# Mutating a minibinder against a bacterial glutathione S-transferase N-terminal domain-containing protein

The target was a bacterial glutathione S-transferase N-terminal domain-containing protein.

Target sequence: MKKLLLLSLFACSLFAAEPQRLKLFIKDGCPYCHKVLREMKHSMPTTDIGKNPADRDELEKTGGKAQVPCLFIDGKPLYESDAIIEWLNTHEY

Starting binder sequence: PGVDYDDMDDYTDEDAIEFFEEFYYDSLENGGDKEDLRYFFNYFAERFPGNEELKEKFKPMLA

Predicted complex (target, then binder):
């Protein structure tokens, strides 16, 4: 006679994956910015630092330099057009 | 590669040539789009309209 009562507490920590917060920093007339934009398959929040001084300040202060293109991924900077393009090619957005 | 916004505003004619040349060869090495090269050649030629060396150097390559 064996009574096995196994109540497994199934801790369902299944959060729906939040989309990453994306913000692309560019400037009109920037060749490497144009390269990133042409490789994009979908739109994302994008700002021109030549037209938006507050966004230029955010890029410099949080990113560390006023270099474009720069992709903020959850507030963390990804500089360099080649790295950004690789990220765009390997992630859903 | 990228462009520091402050540096670009201060480009001389020589700076523009060096920057475009770096962009040109980087694009060739990475299978670059010739349409992009023509676009930015035209952009730099318009931004630096007295820069005859830029035009002489790259216009034949992008014809």

All structures and binding outcomes described here came from computation, and none was measured.

## 1. Pro1Gly + Glu35Ala

With Pro1Gly + Glu35Ala, the binder was predicted to bind far better than the starting design, which could not be placed reliably on the target. The backbone of the new Gly1 formed hydrogen bonds with target Glu80 and Ser81, while Ala35, in the binder's third helix, only grazed target His34 and Arg38.

Glycine lacks proline's constraining ring and may have let the chain end settle against the target, but the two mutations were not tested separately. This mutant became the incumbent, the design on which further mutations were made.

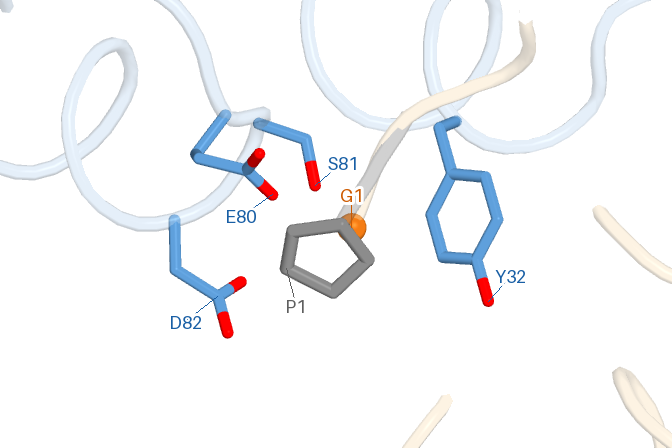
Pro1Gly near target Tyr32, Glu80, Ser81 and Asp82, with the old side chain in gray, the new residue in orange and target residues in blue. Each close-up shows one of several predicted models, with close polar atoms joined by dashes; a bond that most other predictions lack is treated as absent in the text.

## 2. Asp9Ile + Ala35Leu + Asp36His

Asp9Ile + Ala35Leu + Asp36His was predicted to be very harmful and was discarded. In the incumbent, Asp9 in the first helix formed a salt bridge with target Lys27. Binder Asp36, in the third helix, formed one with target Arg38, hydrogen-bonded to His34 and lay against Lys35.

The mutant had no dependable placement. Removing carboxylates that faced positive charges is a plausible cause, although the bulkier Leu35 may also have contributed.

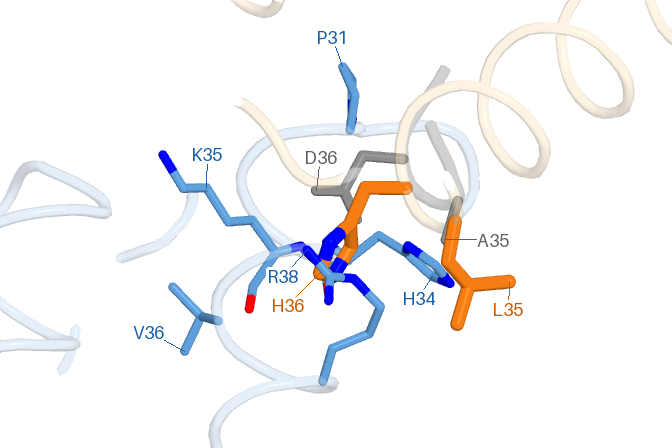
Ala35Leu + Asp36His laid onto the incumbent's pose, near target His34, Lys35 and Arg38.

## 3. Gly2Thr + Asp36Trp + Tyr39Phe

The modelled interaction got much weaker with Gly2Thr + Asp36Trp + Tyr39Phe, and no convincing bound arrangement emerged. Binder Tyr39, in the third helix, had hydrogen-bonded to target Asp28 and the backbone of Gly29, and phenylalanine lacks the hydroxyl for such bonds. Trp36 put a large neutral ring where a carboxylate had met target Arg38, and Thr2 added bulk where glycine had skimmed the surface. Any of these could have mattered.

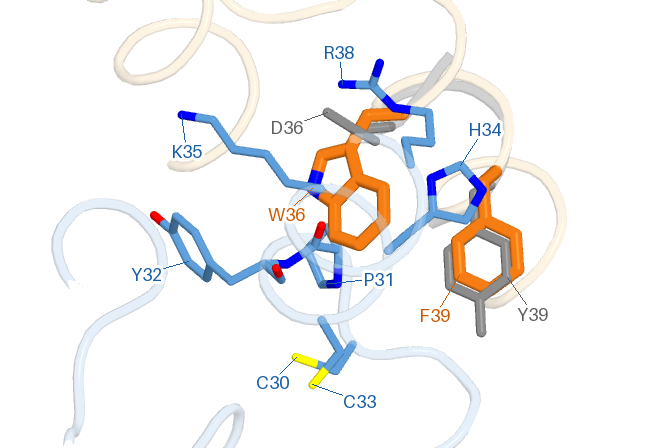
Asp36Trp + Tyr39Phe superimposed on the incumbent's pose, beside target residues including Cys30, Pro31, His34 and Arg38.

## 4. Tyr11Met + Tyr24Arg

Tyr11Met + Tyr24Arg was predicted to be harmless but no improvement, so the incumbent stayed. Neither binder position 11, in a loop, nor position 24, in the second helix, kept up contact with the target before or after, which probably explains the tolerance. Elsewhere, binder Met8 gained packing against target Lys27 without evident benefit.

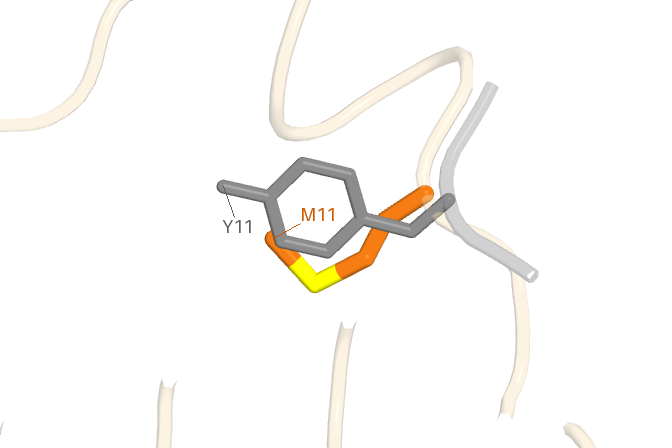
Tyr11Met, with no target residue close enough to draw.

## 5. Phe40Leu + Glu52Lys

Phe40Leu + Glu52Lys was predicted to stabilize the complex greatly, and both mutations were carried forward. In the binder's third helix, Leu40 rested on target Pro31, just as phenylalanine had. Position 52, in the fourth helix, had no lasting contact with the target in either form.

The contacts did not explain so large a gain. Leucine may have fitted the proline ring more comfortably, or the charge reversal may have benefited this very acidic binder indirectly.

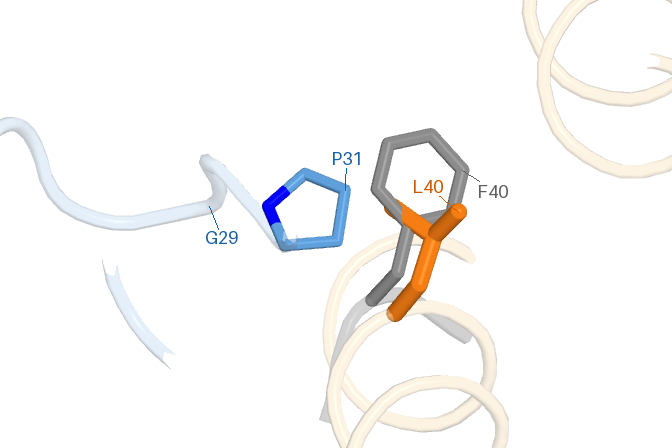
Phe40Leu beside target Gly29 and Pro31.

## 6. Asp4Glu + Asp9Glu

Asp4Glu + Asp9Glu left predicted binding about the same and was not kept. Both mutations lengthened a side chain while preserving its charge. Glu4, in the binder's N-terminal loop, brushed target Lys65 as well as the Ala66 and Gln67 that aspartate had reached. Glu9 retained the salt bridge to target Lys27 and added packing there, while binder Tyr5 stopped packing against target Ala66. These shifts apparently either cancelled or mattered little.

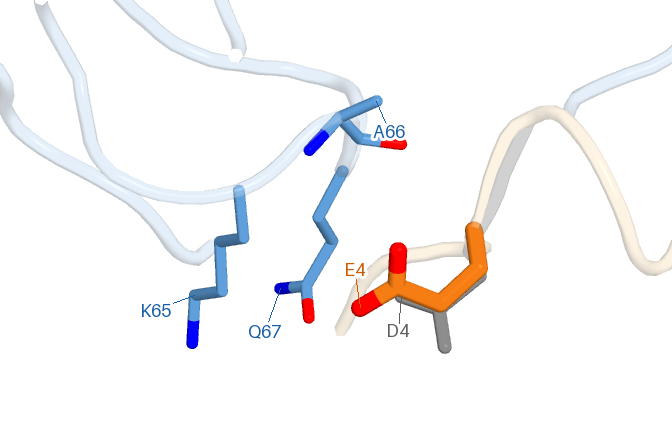
Asp4Glu next to target Lys65, Ala66 and Gln67.

## 7. Asp4Glu + Asp33His

The modelled interaction was essentially unchanged by Asp4Glu + Asp33His, and the incumbent remained. Binder Glu4 again made only glancing contact. In the loop before the binder's third helix, His33 still lay against target Arg38 but gave up the salt bridge that Asp33 had made. That bridge seemed dispensable, perhaps because binder Asp36 also paired with the same arginine.

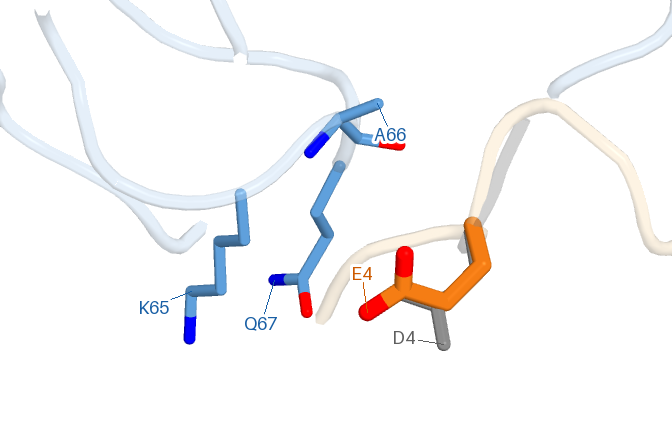
Asp4Glu alongside target residues Lys65 to Gln67.

## 8. Asp4Glu + Asp9Glu + Phe19Met

The Asp4Glu + Asp9Glu + Phe19Met mutant was predicted to bind worse and was dropped. It differed from mutant 6 only by Phe19Met, which implicated that second-helix mutation, at least in this combination. Met19 still touched target Pro31, but a flexible chain may support a proline less well than a flat aromatic ring does.

Other contacts moved too. Binder Glu9 lacked the bridge to target Lys27, and Glu4 leaned on target Gln67. Binder Tyr5 traded packing on target Ile49, Gly50 and Arg56 for Val68, while its backbone and that of Asp6 gained hydrogen bonds to target Arg56.

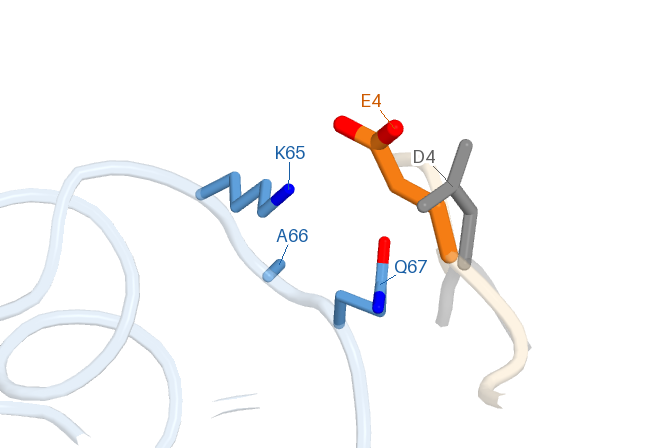
Asp4Glu with target Lys65, Ala66 and Gln67 nearby.

## 9. Asp9Tyr + Leu40Ser

Asp9Tyr + Leu40Ser was predicted to destabilize the complex severely, leaving the binder without a trustworthy position. Tyr9 removed the charge that had paired with target Lys27, and Ser40 put a small polar group where leucine had covered target Pro31. Losing that nonpolar cover could well have been costly, but its share could not be separated from that of the new tyrosine.

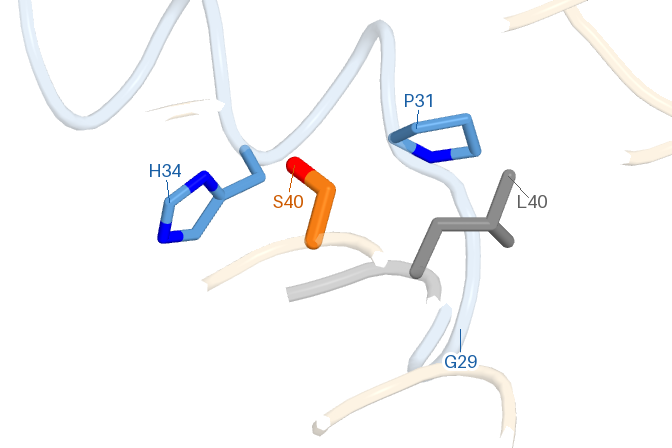
Leu40Ser laid onto the incumbent's pose, near target Gly29, Pro31 and His34.

## 10. Phe19Val + Ala35Asp

With Phe19Val + Ala35Asp, the modelled interaction became far weaker, and neither mutation was kept. Binder Val19 no longer held contact with target Pro31, presumably because valine is too short. Binder Ala35 had rested against target Arg38 in this incumbent, whereas Asp35 only skimmed His34 and Arg38, forming no salt bridge despite its charge. Both new residues are also relatively poor helix formers, which may have added to the cost.

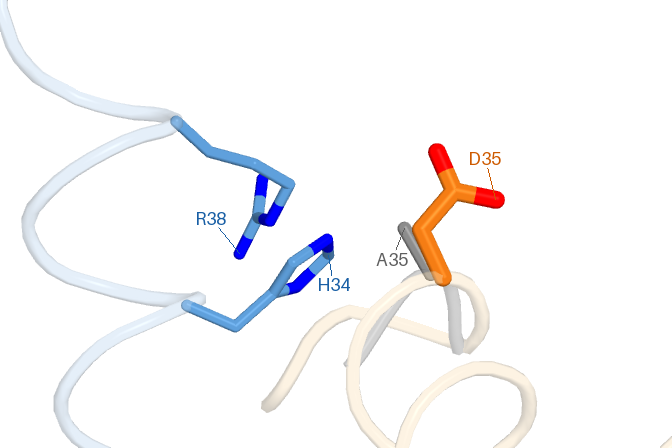
Ala35Asp beside target His34 and Arg38.

## 11. Met8Leu + Asp9Gly + Phe19Tyr

Met8Leu + Asp9Gly + Phe19Tyr was predicted to be harmful and was set aside. In the binder's first helix, Leu8 met target Lys27 and Cys30 instead of Gly29, and Gly9 lost the bridge to Lys27. Tyr19 kept an aromatic ring on target Pro31.

Binder Arg47 gained a salt bridge to target Asp28, but Asp6 lost its bridge to target Arg56 and Tyr5 came off target Gly50. Glycine may have loosened the first helix, though no single mutation was isolated.

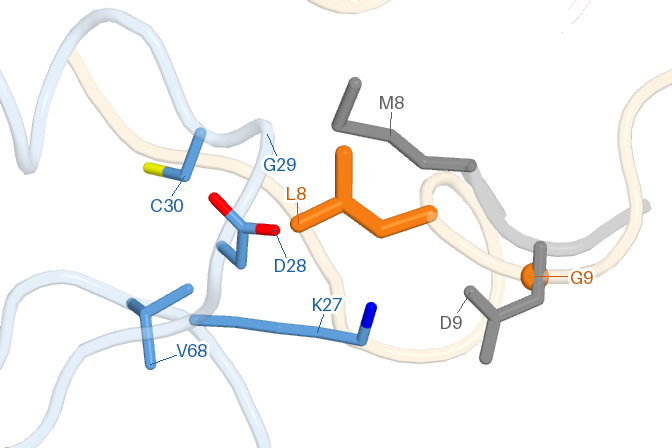
Met8Leu + Asp9Gly near target Lys27, Asp28, Gly29, Cys30 and Val68.

## 12. Tyr5Glu + Phe23Ile

The Tyr5Glu + Phe23Ile mutant was predicted to bind worse than the incumbent. From the binder's N-terminal loop, Tyr5 had spread across target Lys27, Ile49, Gly50, Arg56 and Ala66. Glu5 preserved the backbone hydrogen bond to Ala66 but packed only against Lys27 and Ile49, suggesting that a broad ring suited this site better than a negative charge. Ile23, in the second helix, kept phenylalanine's contacts with target Pro31 and Tyr32, although its different shape may also have counted.

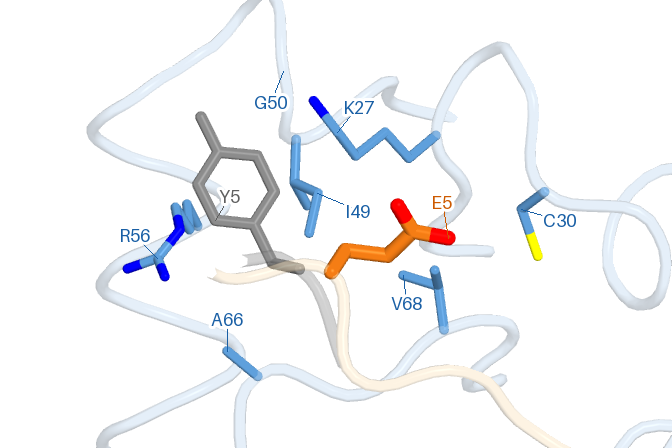
Tyr5Glu among target residues including Lys27, Ile49, Gly50, Arg56 and Ala66.

## 13. Asp26Glu + Asp33His + Glu46Lys

Asp26Glu + Asp33His + Glu46Lys was predicted to be helpful, and this mutant became the incumbent. In the binder's second helix, Glu26 kept the hydrogen bond to target Tyr32 and also packed against it, as its extra methylene group might allow. His33 again touched target Arg38 without a salt bridge, position 46 in the third helix stayed off the interface, and Tyr5 lost its packing on target Gly50.

Asp33His had brought no gain in mutant 7. The added packing is therefore a reasonable explanation, but so is the binder's reduced negative charge.

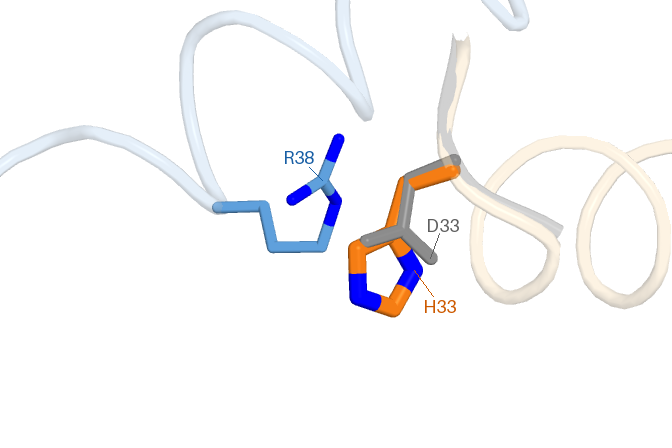
Asp33His next to target Arg38.

## 14. Val3Glu + Asp4Ser

Val3Glu + Asp4Ser was predicted to destabilize the complex and was not adopted. Binder Val3 had nestled against target Cys30 and Tyr32 while its backbone hydrogen-bonded to that of Val68. Glu3 did neither, merely brushing target Gln67, although Ser4 gained a hydrogen bond to the backbone of target Ala66.

Binder Gly1 also lost its bond to the backbone of target Ser81, and Tyr5 shifted from target Lys27 and Ile49 to Tyr32. A charge in valine's nonpolar site may have displaced the whole N-terminal loop.

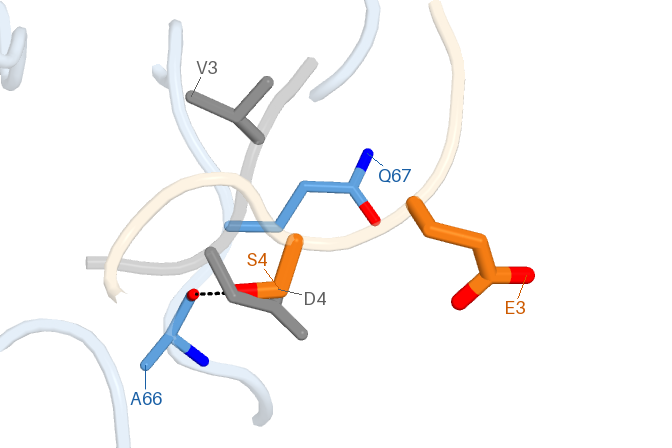
Val3Glu + Asp4Ser near target Ala66 and Gln67, with the old binder laid onto the new pose.

## 15. Asp9Glu + Lys34Ile

Asp9Glu + Lys34Ile was predicted to be neutral, so the incumbent held. Binder Glu9 maintained the salt bridge with target Lys27 and packed against it, again suggesting that either acid could serve. Position 34, in the binder's third helix, made no persistent contact before or after. Added packing of binder Tyr5 on target Gly50, and of Met8 on target Cys30, brought no clear advantage.

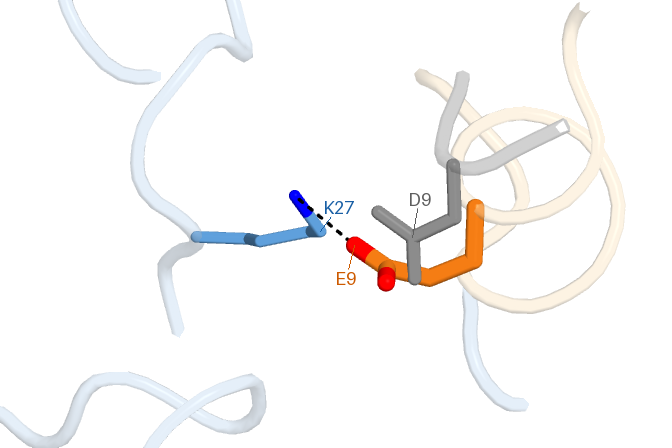
Asp9Glu beside target Lys27.

## 16. Asp4Glu + Lys59Glu

The Asp4Glu + Lys59Glu mutant was predicted to bind about as well as the incumbent and did not replace it. Binder Glu4 once more lightly touched target Lys65, Ala66 and Gln67. Position 59, in the fourth helix, lay outside the interface with either charge, consistent with the lack of effect.

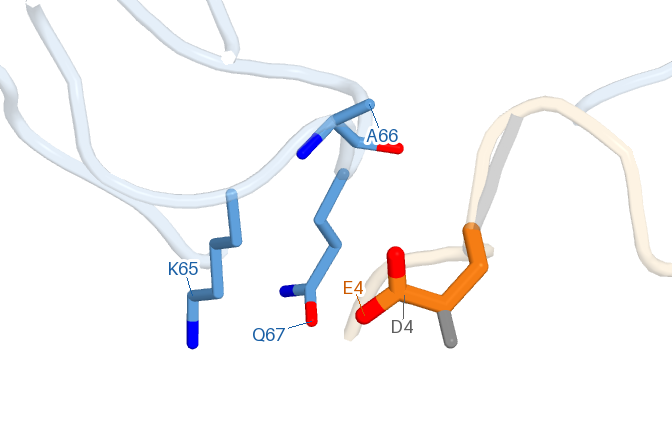
Asp4Glu and the neighbouring target residues Lys65, Ala66 and Gln67.

## 17. Asn30Lys + Ala35Glu

The modelled interaction held steady with Asn30Lys + Ala35Glu, which was not carried forward. Binder position 30, in the second helix, did not engage the target in either form, and Glu35 only grazed target His34 and Arg38, like the alanine it replaced.

Restoring the original Glu35 without evident cost hinted that Pro1Gly had mattered more in mutant 1, although the surrounding sequence had since changed.

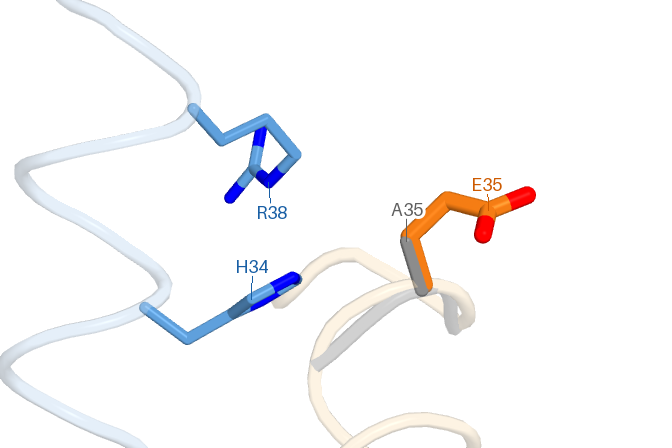
Ala35Glu near target His34 and Arg38.

## 18. Asp4Glu + Asp9Glu + Tyr24Arg

With Asp4Glu + Asp9Glu + Tyr24Arg, the modelled interaction got weaker, and the incumbent stayed. Binder Glu4 remained peripheral, Glu9 still paired with target Lys27, and Arg24 was clear of the interface. Binder Tyr5 lost its packing on target Ala66, but that had also happened without penalty in mutant 6.

The contacts did not account for this result. Each mutation had been tolerated earlier, so tolerance in one sequence did not guarantee it in another.

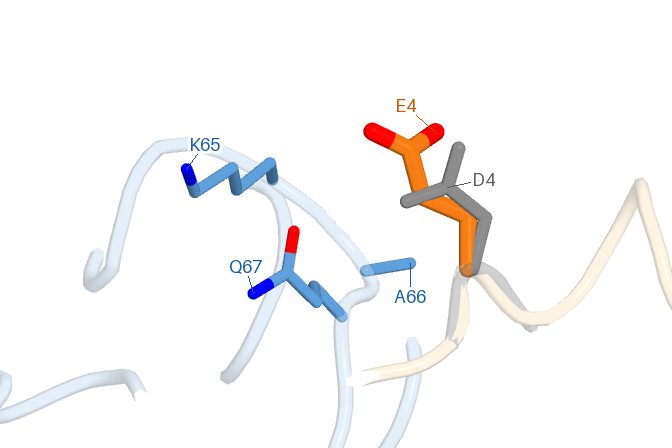
Asp4Glu shown with target Lys65, Ala66 and Gln67.

## What the predictions favored

The best design was mutant 13, predicted to bind far better than the start and modelled with a confident interface. It carried Pro1Gly + Asp26Glu + Asp33His + Glu35Ala + Phe40Leu + Glu46Lys + Glu52Lys.

Final binder sequence: GGVDYDDMDDYTDEDAIEFFEEFYYESLENGGHKADLRYLFNYFAKRFPGNKELKEKFKPMLA

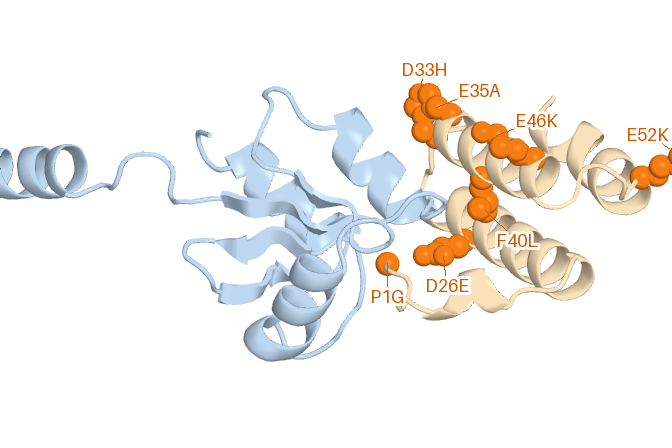
The whole final complex, with the target in pale blue, the binder in pale orange and side chains that differ from the start as orange spheres.

Because mutations came in groups, the preferences at single positions were largely inferred. At the binder's N-terminus, the predictions favored a loop that bonded backbone to backbone with target Ser81, Val68 and Ala66. It had glycine at position 1, nonpolar valine at 3 and a broad tyrosine ring at 5.

Around target Pro31, they favored nonpolar cover from binder Phe19, Phe23 and Leu40. Beside that patch, binder Glu26 hydrogen-bonded to target Tyr32, and binder Tyr39 to target Asp28 and Gly29. Binder Met8 and the untested Tyr43 added packing on that same target loop.

Facing the target's positive charges, they favored acids: Asp or Glu at binder position 9 for Lys27, Asp36 for Arg38 and the untested Asp6 for Arg56. Binder position 33 did not need a charge, and position 4 usually accepted either acid.

The changes to avoid, by these predictions, were a short or flexible side chain at binder position 19, a small polar one at 40, a negative charge at 3 or 5, and removal of the acids at 9 and 36 or possibly the hydroxyl at 39.